Changing a nanobody's interface with a phosphate acyltransferase

The target is a phosphate acyltransferase from Clostridium.

Target sequence: MDLMKSLWEKAKSDKKKIVLAEGEEERNIEGCSKILKNELAHMILIGNKEKINETAKKLNVSIDRAEIIDPQTSEKVSTNTKEFYELRKHKGVTMEKAEQIVKDPIYFATMMVKMKDADGLVSG

Starting nanobody, numbered sequentially along the chain: EVQLVESGGGLVQTGDSLRLSCAASGSDLDLYIFAWFRQAPGKQRELVARVTIFGITNYADFAKVRFTISRDTAKQTVYLQMSSLRPEDTAVYYCAVQLLKDEYWGQGTQVTVSS

All structures and binding outcomes here are predictions made by a computer model, not measurements.

The first variant combines D28W, L31Y, I53L and L99W, and is predicted to bind far worse than the starting design. Originally, the nanobody's Asp28 forms a salt bridge with target Lys91, while Leu31, Ile53 and Leu99 lie against a largely hydrophobic surface that includes target Phe84, Ile101 and Tyr107. Three large rings may crowd this surface, but the variant has no reliable modelled position on the target, so the cause is uncertain. The starting sequence remains the working design.

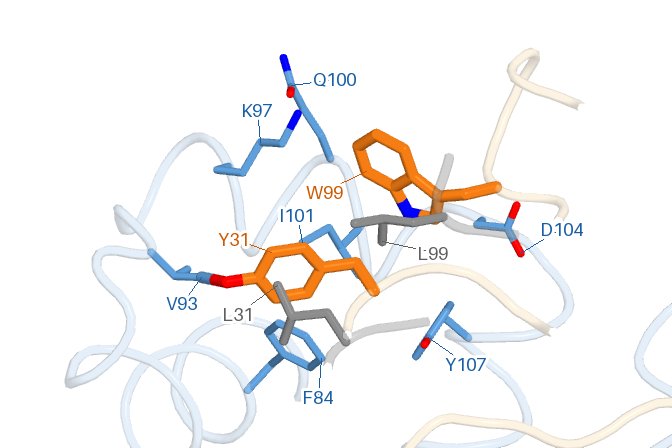
L31Y and L99W near target Phe84, Val93, Ile101 and Tyr107, with old side chains gray, new ones orange and target residues blue. Here and below, any dashes link polar atoms that lie close in one sampled model; a bond that most other predictions lack is treated as absent in the text.

Together, D28Q, I33Y, Q98Y and L99V are predicted to be strongly deleterious. In the working design, nanobody Ile33, Gln98 and Leu99 all meet target Tyr107, the first two making hydrogen bonds through their backbones. Adding two rings while shortening Leu99 could disturb that arrangement, although no trustworthy complex emerges to show it.

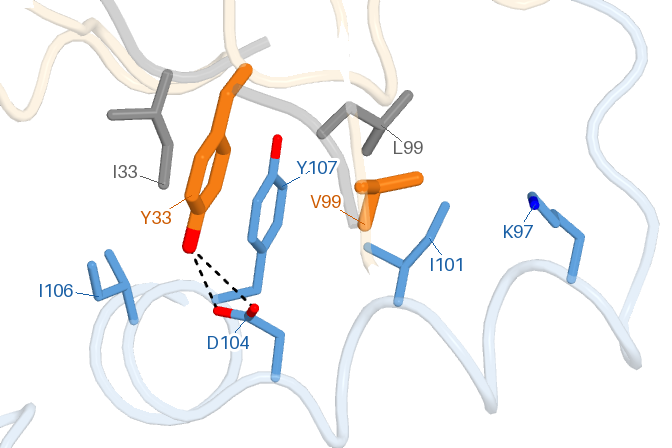
I33Y and L99V beside target Ile101, Ile106 and Tyr107.

Pairing R50K with F54V makes predicted binding much worse. Nanobody Phe54 has an extensive footprint, spanning target Leu87, Arg88, Thr110, Met111 and Lys114, and valine is probably too small to cover it. Lysine keeps the charge of Arg50 but may not reproduce its hydrogen bond to target Ser123. The model cannot place this variant with confidence.

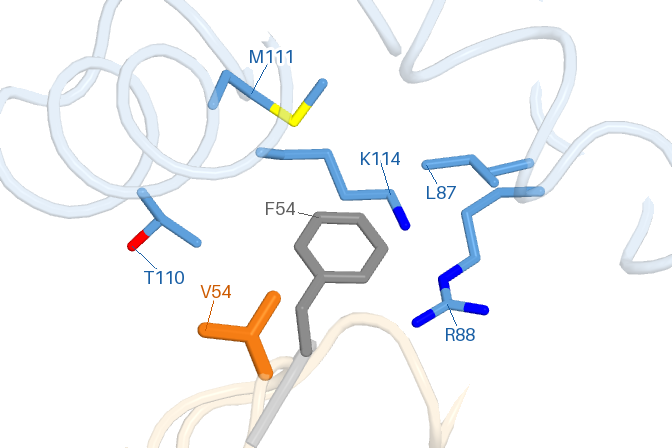
F54V among target Leu87, Arg88, Thr110, Met111 and Lys114.

A variant carrying R50P and I53T is also predicted to bind far worse, with no dependable bound structure. Proline cannot donate the hydrogen bond that nanobody Arg50 gives to target Ser123, and may distort the backbone. Threonine puts a hydroxyl where Ile53 offered only hydrocarbon to the target's Phe84 and Tyr107 rings.

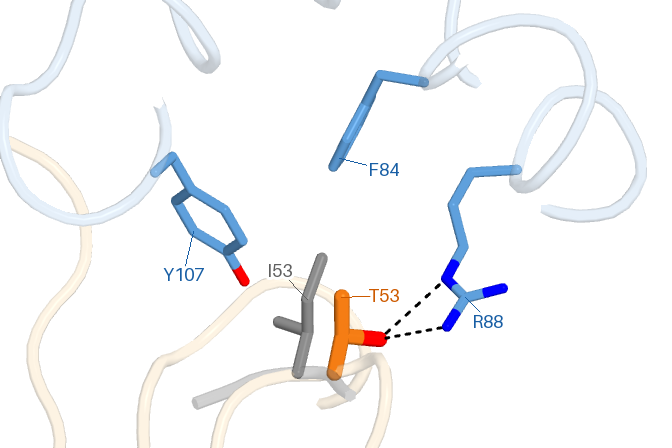
I53T near target Phe84, Arg88 and Tyr107.

D28W with I33Y is predicted to be highly deleterious. Tryptophan cannot form the salt bridge to target Lys91, and tyrosine may be too large for the space Ile33 occupies against target Ile106 and Tyr107. The binding geometry is unresolved, so neither explanation can be singled out.

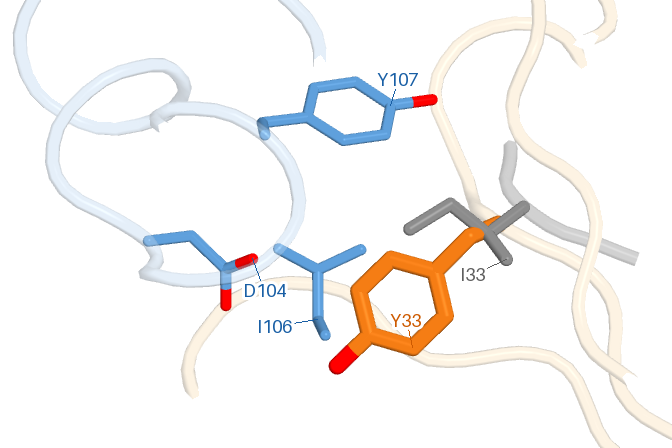
I33Y next to target Asp104, Ile106 and Tyr107.

With T52F and L100Y, the nanobody is predicted to bind worse. Its new Phe52 reaches target Ile106 and Leu121, whereas threonine touched Thr110. Its Tyr100 rests on target Asp104, giving up leucine's contacts with Gln100 and Ile101. Nanobody Ile33 also loses its contact with target Ile106 and its backbone hydrogen bond to Tyr107. These losses may outweigh the new hydrophobic contacts, and the working design is unchanged.

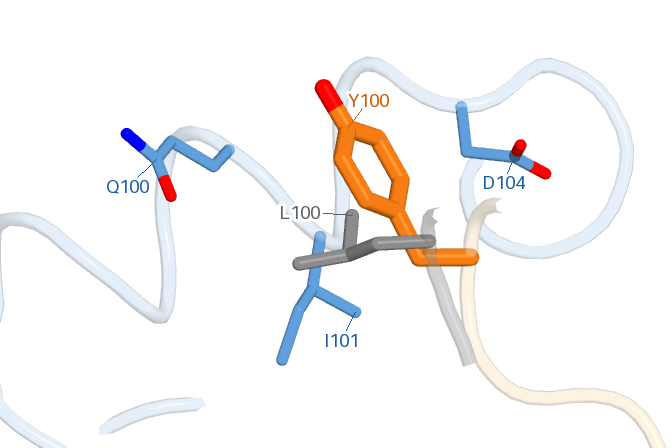
L100Y alongside target Gln100, Ile101 and Asp104.

The combination of I33K and F54Y gives a large drop in predicted binding and no credible placement on the target. Lysine brings a charge to the hydrophobic contact between nanobody Ile33 and target Ile106. Tyrosine keeps the ring at position 54 but adds a hydroxyl, which could be costly to bury near target Leu87 and Met111.

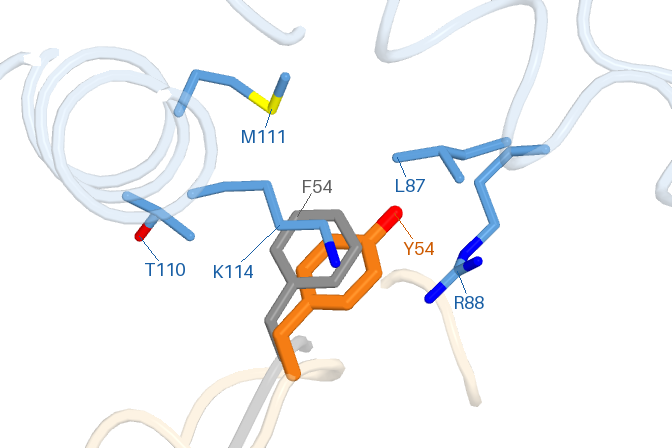
F54Y, overlaid on the working design's pose, with target Leu87, Arg88, Thr110, Met111 and Lys114.

D28G, D30R, F54Y and I56V together are predicted to be very deleterious. Both nanobody aspartates lie against target Lys91, so these changes replace attraction with possible repulsion. Valine also shortens the side chain that meets target Val113 and Leu121, and the hydroxyl at position 54 returns. Without a reliable complex, their contributions remain unclear.

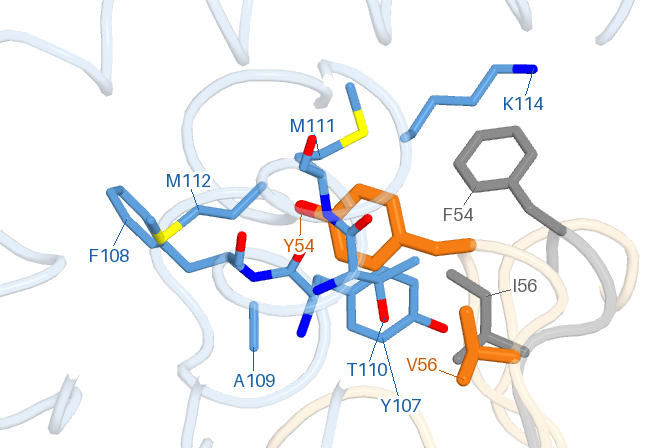
F54Y and I56V, overlaid on the working design's pose, near target Thr110, Met111 and Lys114.

The variant with D28W, I53W, N58W and L100H is predicted to bind much worse. Nanobody Asn58 normally lies along target Val122 and Ser123, hydrogen bonding to the latter's backbone. Tryptophans here and at position 53 may simply be too bulky, while histidine offers target Ile101 a more polar partner than leucine. Again the model finds no convincing arrangement.

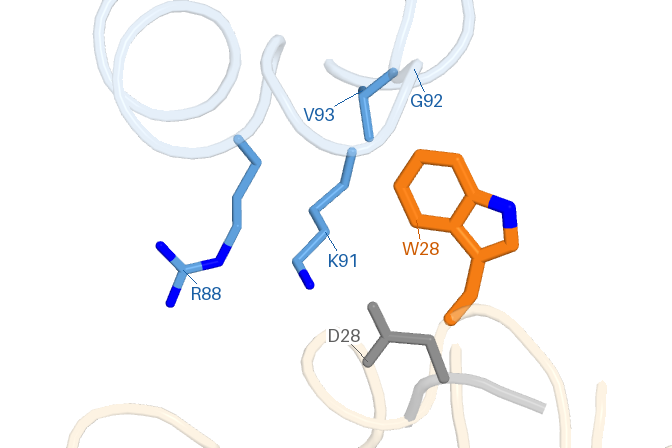
D28W, overlaid on the working design's pose, near target Arg88, Lys91 and Val93.

Introducing Q98K and L99F is predicted to be beneficial. Nanobody Phe99 keeps leucine's contacts with target Ile101 and Tyr107 and extends to Lys97, suggesting that a flat nonpolar ring suits this patch. Lys98 only grazes target Tyr107, to which Gln98 made a backbone hydrogen bond. Elsewhere, nanobody Arg50 exchanges its bond to target Ser123 for a salt bridge with Glu22. The gain cannot be assigned to one change, and both enter the working design.

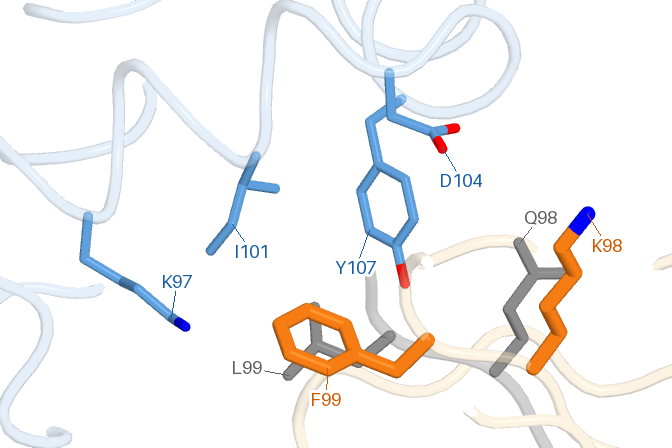
Q98K and L99F with target Lys97, Ile101, Asp104 and Tyr107.

Against this new working design, T52N with I53S is predicted to bind far worse, and its position on the target is uncertain. The replaced nanobody residues touch target Thr110, Phe84 and Tyr107. Asparagine and serine offer less nonpolar surface, and serine in particular seems a poor partner for two aromatic rings.

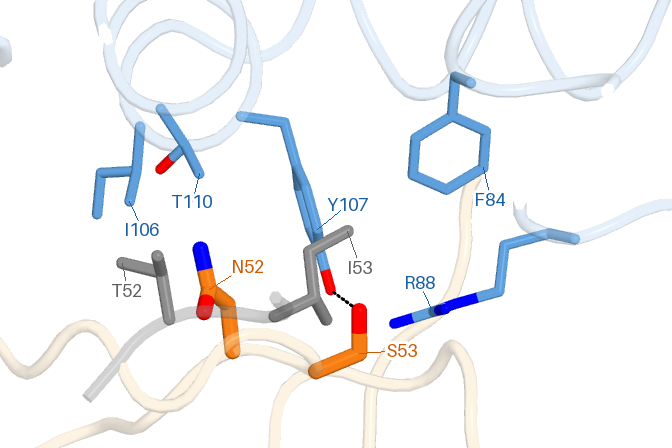
T52N and I53S near target Phe84, Ile106, Tyr107 and Thr110.

R50M and F99V, made together, are predicted to be severely deleterious. Methionine might preserve nanobody Arg50's contact with target Ile106, but not its salt bridge to Glu22. Valine probably cannot span target Lys97, Ile101 and Tyr107 as Phe99 does. No firm structure is available to check either inference.

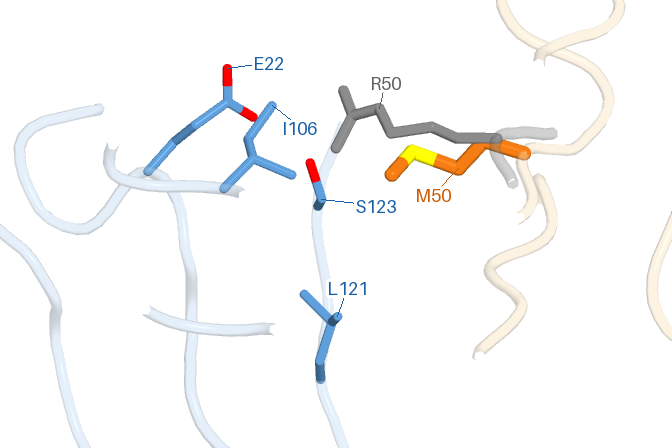
R50M among target Glu22, Ile106, Leu121 and Ser123.

Predicted binding is much worse with D30G and F99I. Nanobody Gly30 only brushes target Arg88 and Lys91, where aspartate sat against the lysine. Ile99 retains target Ile101 but loses Lys97 and Tyr107, supporting the idea that hydrophobicity without the right reach and shape is insufficient here. Nanobody Phe54 also loses target Phe84, and regained hydrogen bonds at positions 33 and 50 apparently do not compensate.

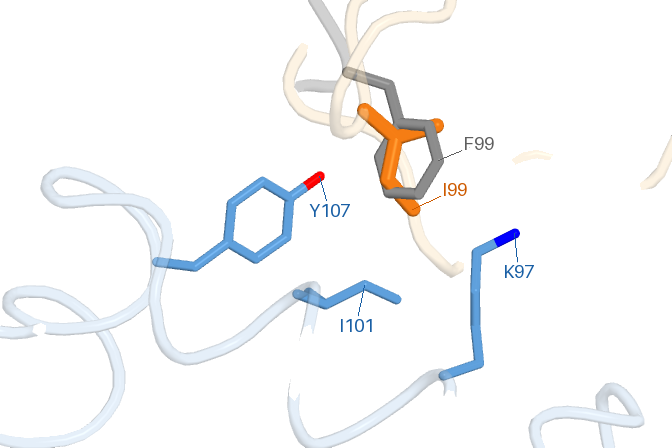
F99I facing target Lys97, Ile101 and Tyr107.

The pair T52F and I53L is predicted to bind far better. Nanobody Phe52 trades threonine's contact with target Thr110 for Ile106, Leu121 and Ser123, plausibly covering a broader hydrophobic patch. Leu53 keeps the same partners as isoleucine, target Phe84 and Tyr107. Nanobody Arg50 leaves target Glu22 and bonds to the Ser123 backbone, so that salt bridge appears dispensable.

Both changes join the working design. Each appeared earlier in a variant predicted to bind worse, which shows why a combination's result cannot be applied to every change in it. L100Y may have been the earlier burden on T52F, though the surrounding sequence differed too.

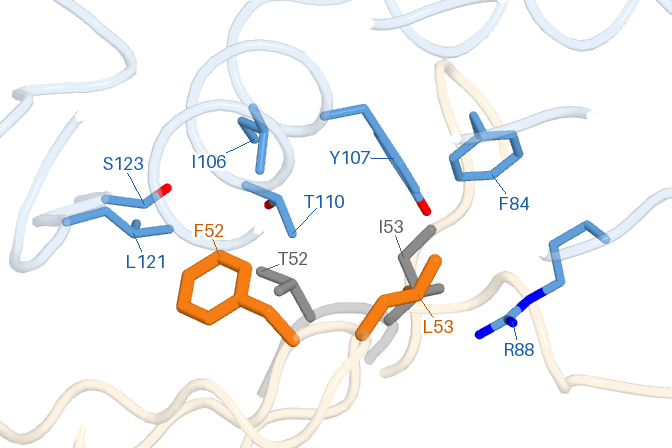
T52F and I53L with target Phe84, Ile106, Tyr107, Leu121 and Ser123.

D28N with I33V is predicted to be about neutral. Nanobody Asn28 has no persistent contact in place of the salt bridge to target Lys91, and Val33 only skims target Ile106 and Tyr107. Meanwhile, nanobody Leu31 gains target Val93 and Phe54 gains Arg88, perhaps offsetting the losses. The salt bridge thus seems unnecessary in this setting, but the working design stays as it is.

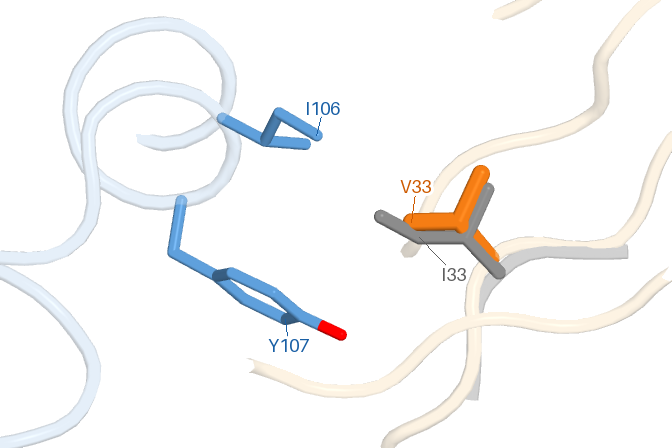
I33V beside target Ile106 and Tyr107.

Combining F54L and N58E is predicted to be strongly deleterious. Nanobody Leu54 still touches target Leu87 and Lys114 but loses Phe84, Thr110 and Met111. Glu58 keeps the hydrogen bond to the target's Ser123 backbone and adds one to its side chain. The shrunken contact at position 54 is the likelier cause, although placing a charge at the interface may also carry a cost.

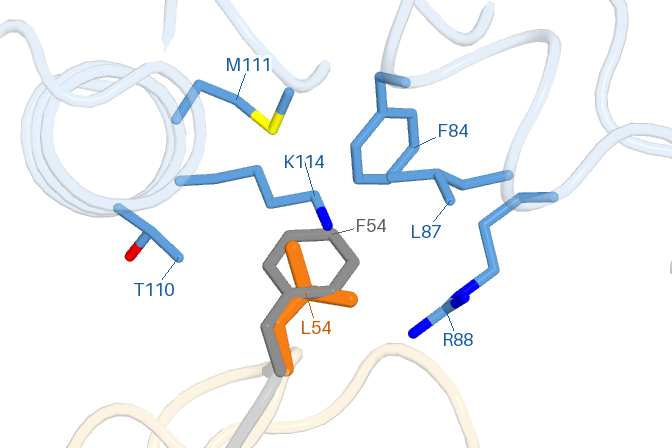
F54L among target Phe84, Leu87, Thr110, Met111 and Lys114.

A nanobody with L31I and R50Y is predicted to bind far worse and cannot be reliably positioned. Its Leu31 had rested on target Phe84 and Arg88, with a backbone hydrogen bond to Tyr107, and isoleucine's branching near the backbone could upset that fit. Tyrosine may lack the flexible reach that lets Arg50 bond to the target's Ser123 backbone.

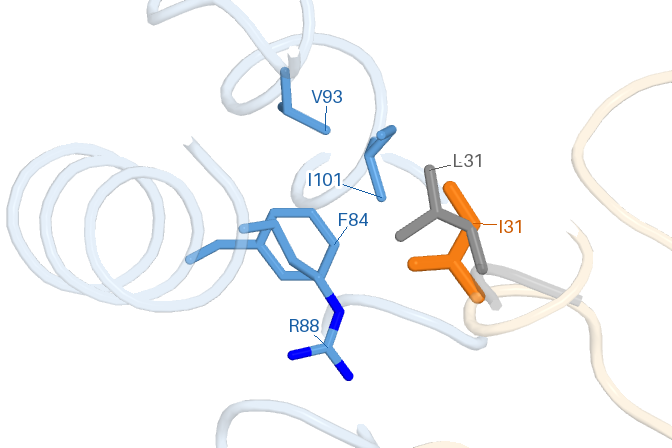
L31I, overlaid on the working design's pose, near target Phe84, Arg88 and Val93.

The changes L29I, I33V, F34M and N58L are together predicted to be beneficial. Nanobody Leu58 replaces asparagine's hydrogen bond with packing against target Val122 and Ser123, which may suit this partly hydrophobic surface. Val33 keeps target Tyr107 but loses Ile106. Nanobody Arg50 shifts its bond to the backbone of target Gly124, and Phe54 regains Arg88. Positions 29 and 34 have no lasting target contact before or after, so any effect from them is presumably indirect. No single change can be credited, and all four are kept.

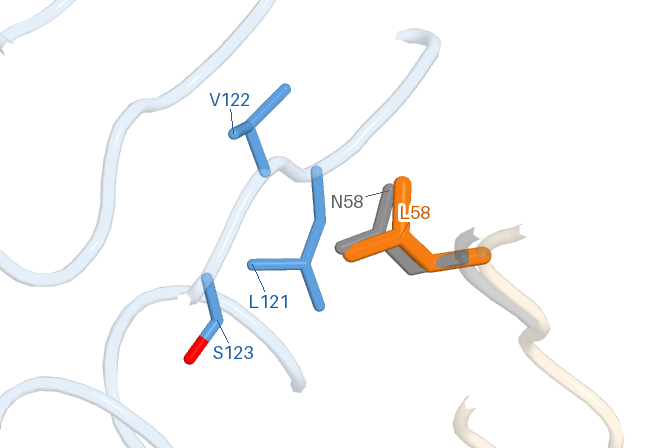
N58L against target Leu121, Val122 and Ser123.

This variant is the best overall, with a confidently modelled interface and far better predicted binding than the start. It carries L29I, I33V, F34M, T52F, I53L, N58L, Q98K and L99F.

Final nanobody: EVQLVESGGGLVQTGDSLRLSCAASGSDIDLYVMAWFRQAPGKQRELVARVFLFGITLYADFAKVRFTISRDTAKQTVYLQMSSLRPEDTAVYYCAVKFLKDEYWGQGTQVTVSS

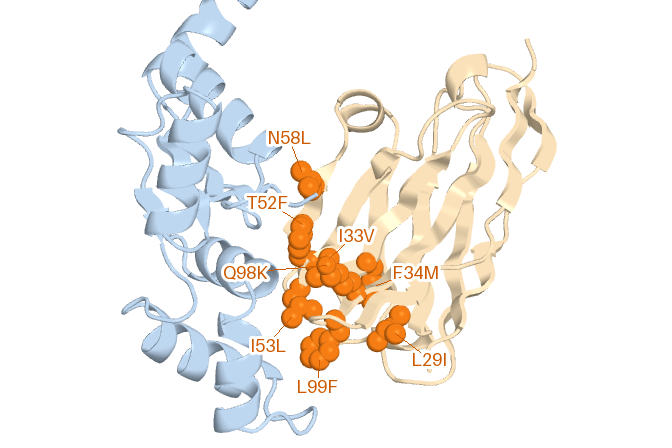
The final complex, with the target pale blue, the nanobody pale orange and side chains that differ from the start as orange spheres.

For this target, the predictions favor broad hydrophobic contact with phenylalanine at three nanobody positions. Phe54 covers target Phe84, Leu87, Arg88, Thr110, Met111 and Lys114, Phe52 covers Ile106, Leu121 and Ser123, and Phe99 covers Lys97, Ile101 and Tyr107. Around them, the favored nanobody side chains are aliphatic: leucine at 31, 53, 58 and 100, isoleucine at 56, and valine or isoleucine at 33. Target Tyr107 is the hub, meeting several of these residues and the nanobody backbone at Leu31 and Lys98. The predictions also favor keeping nanobody Arg50 as a hydrogen bond donor near target Ser123 and Gly124, and an acidic residue near Lys91, although Asp28 appears replaceable.

They disfavor smaller side chains or tyrosine at nanobody position 54, valine, isoleucine or tryptophan at 99, bulky or charged residues at 33, and small polar residues or tryptophan at 53. Because every variant combines changes, these preferences are inferences from recurring patterns.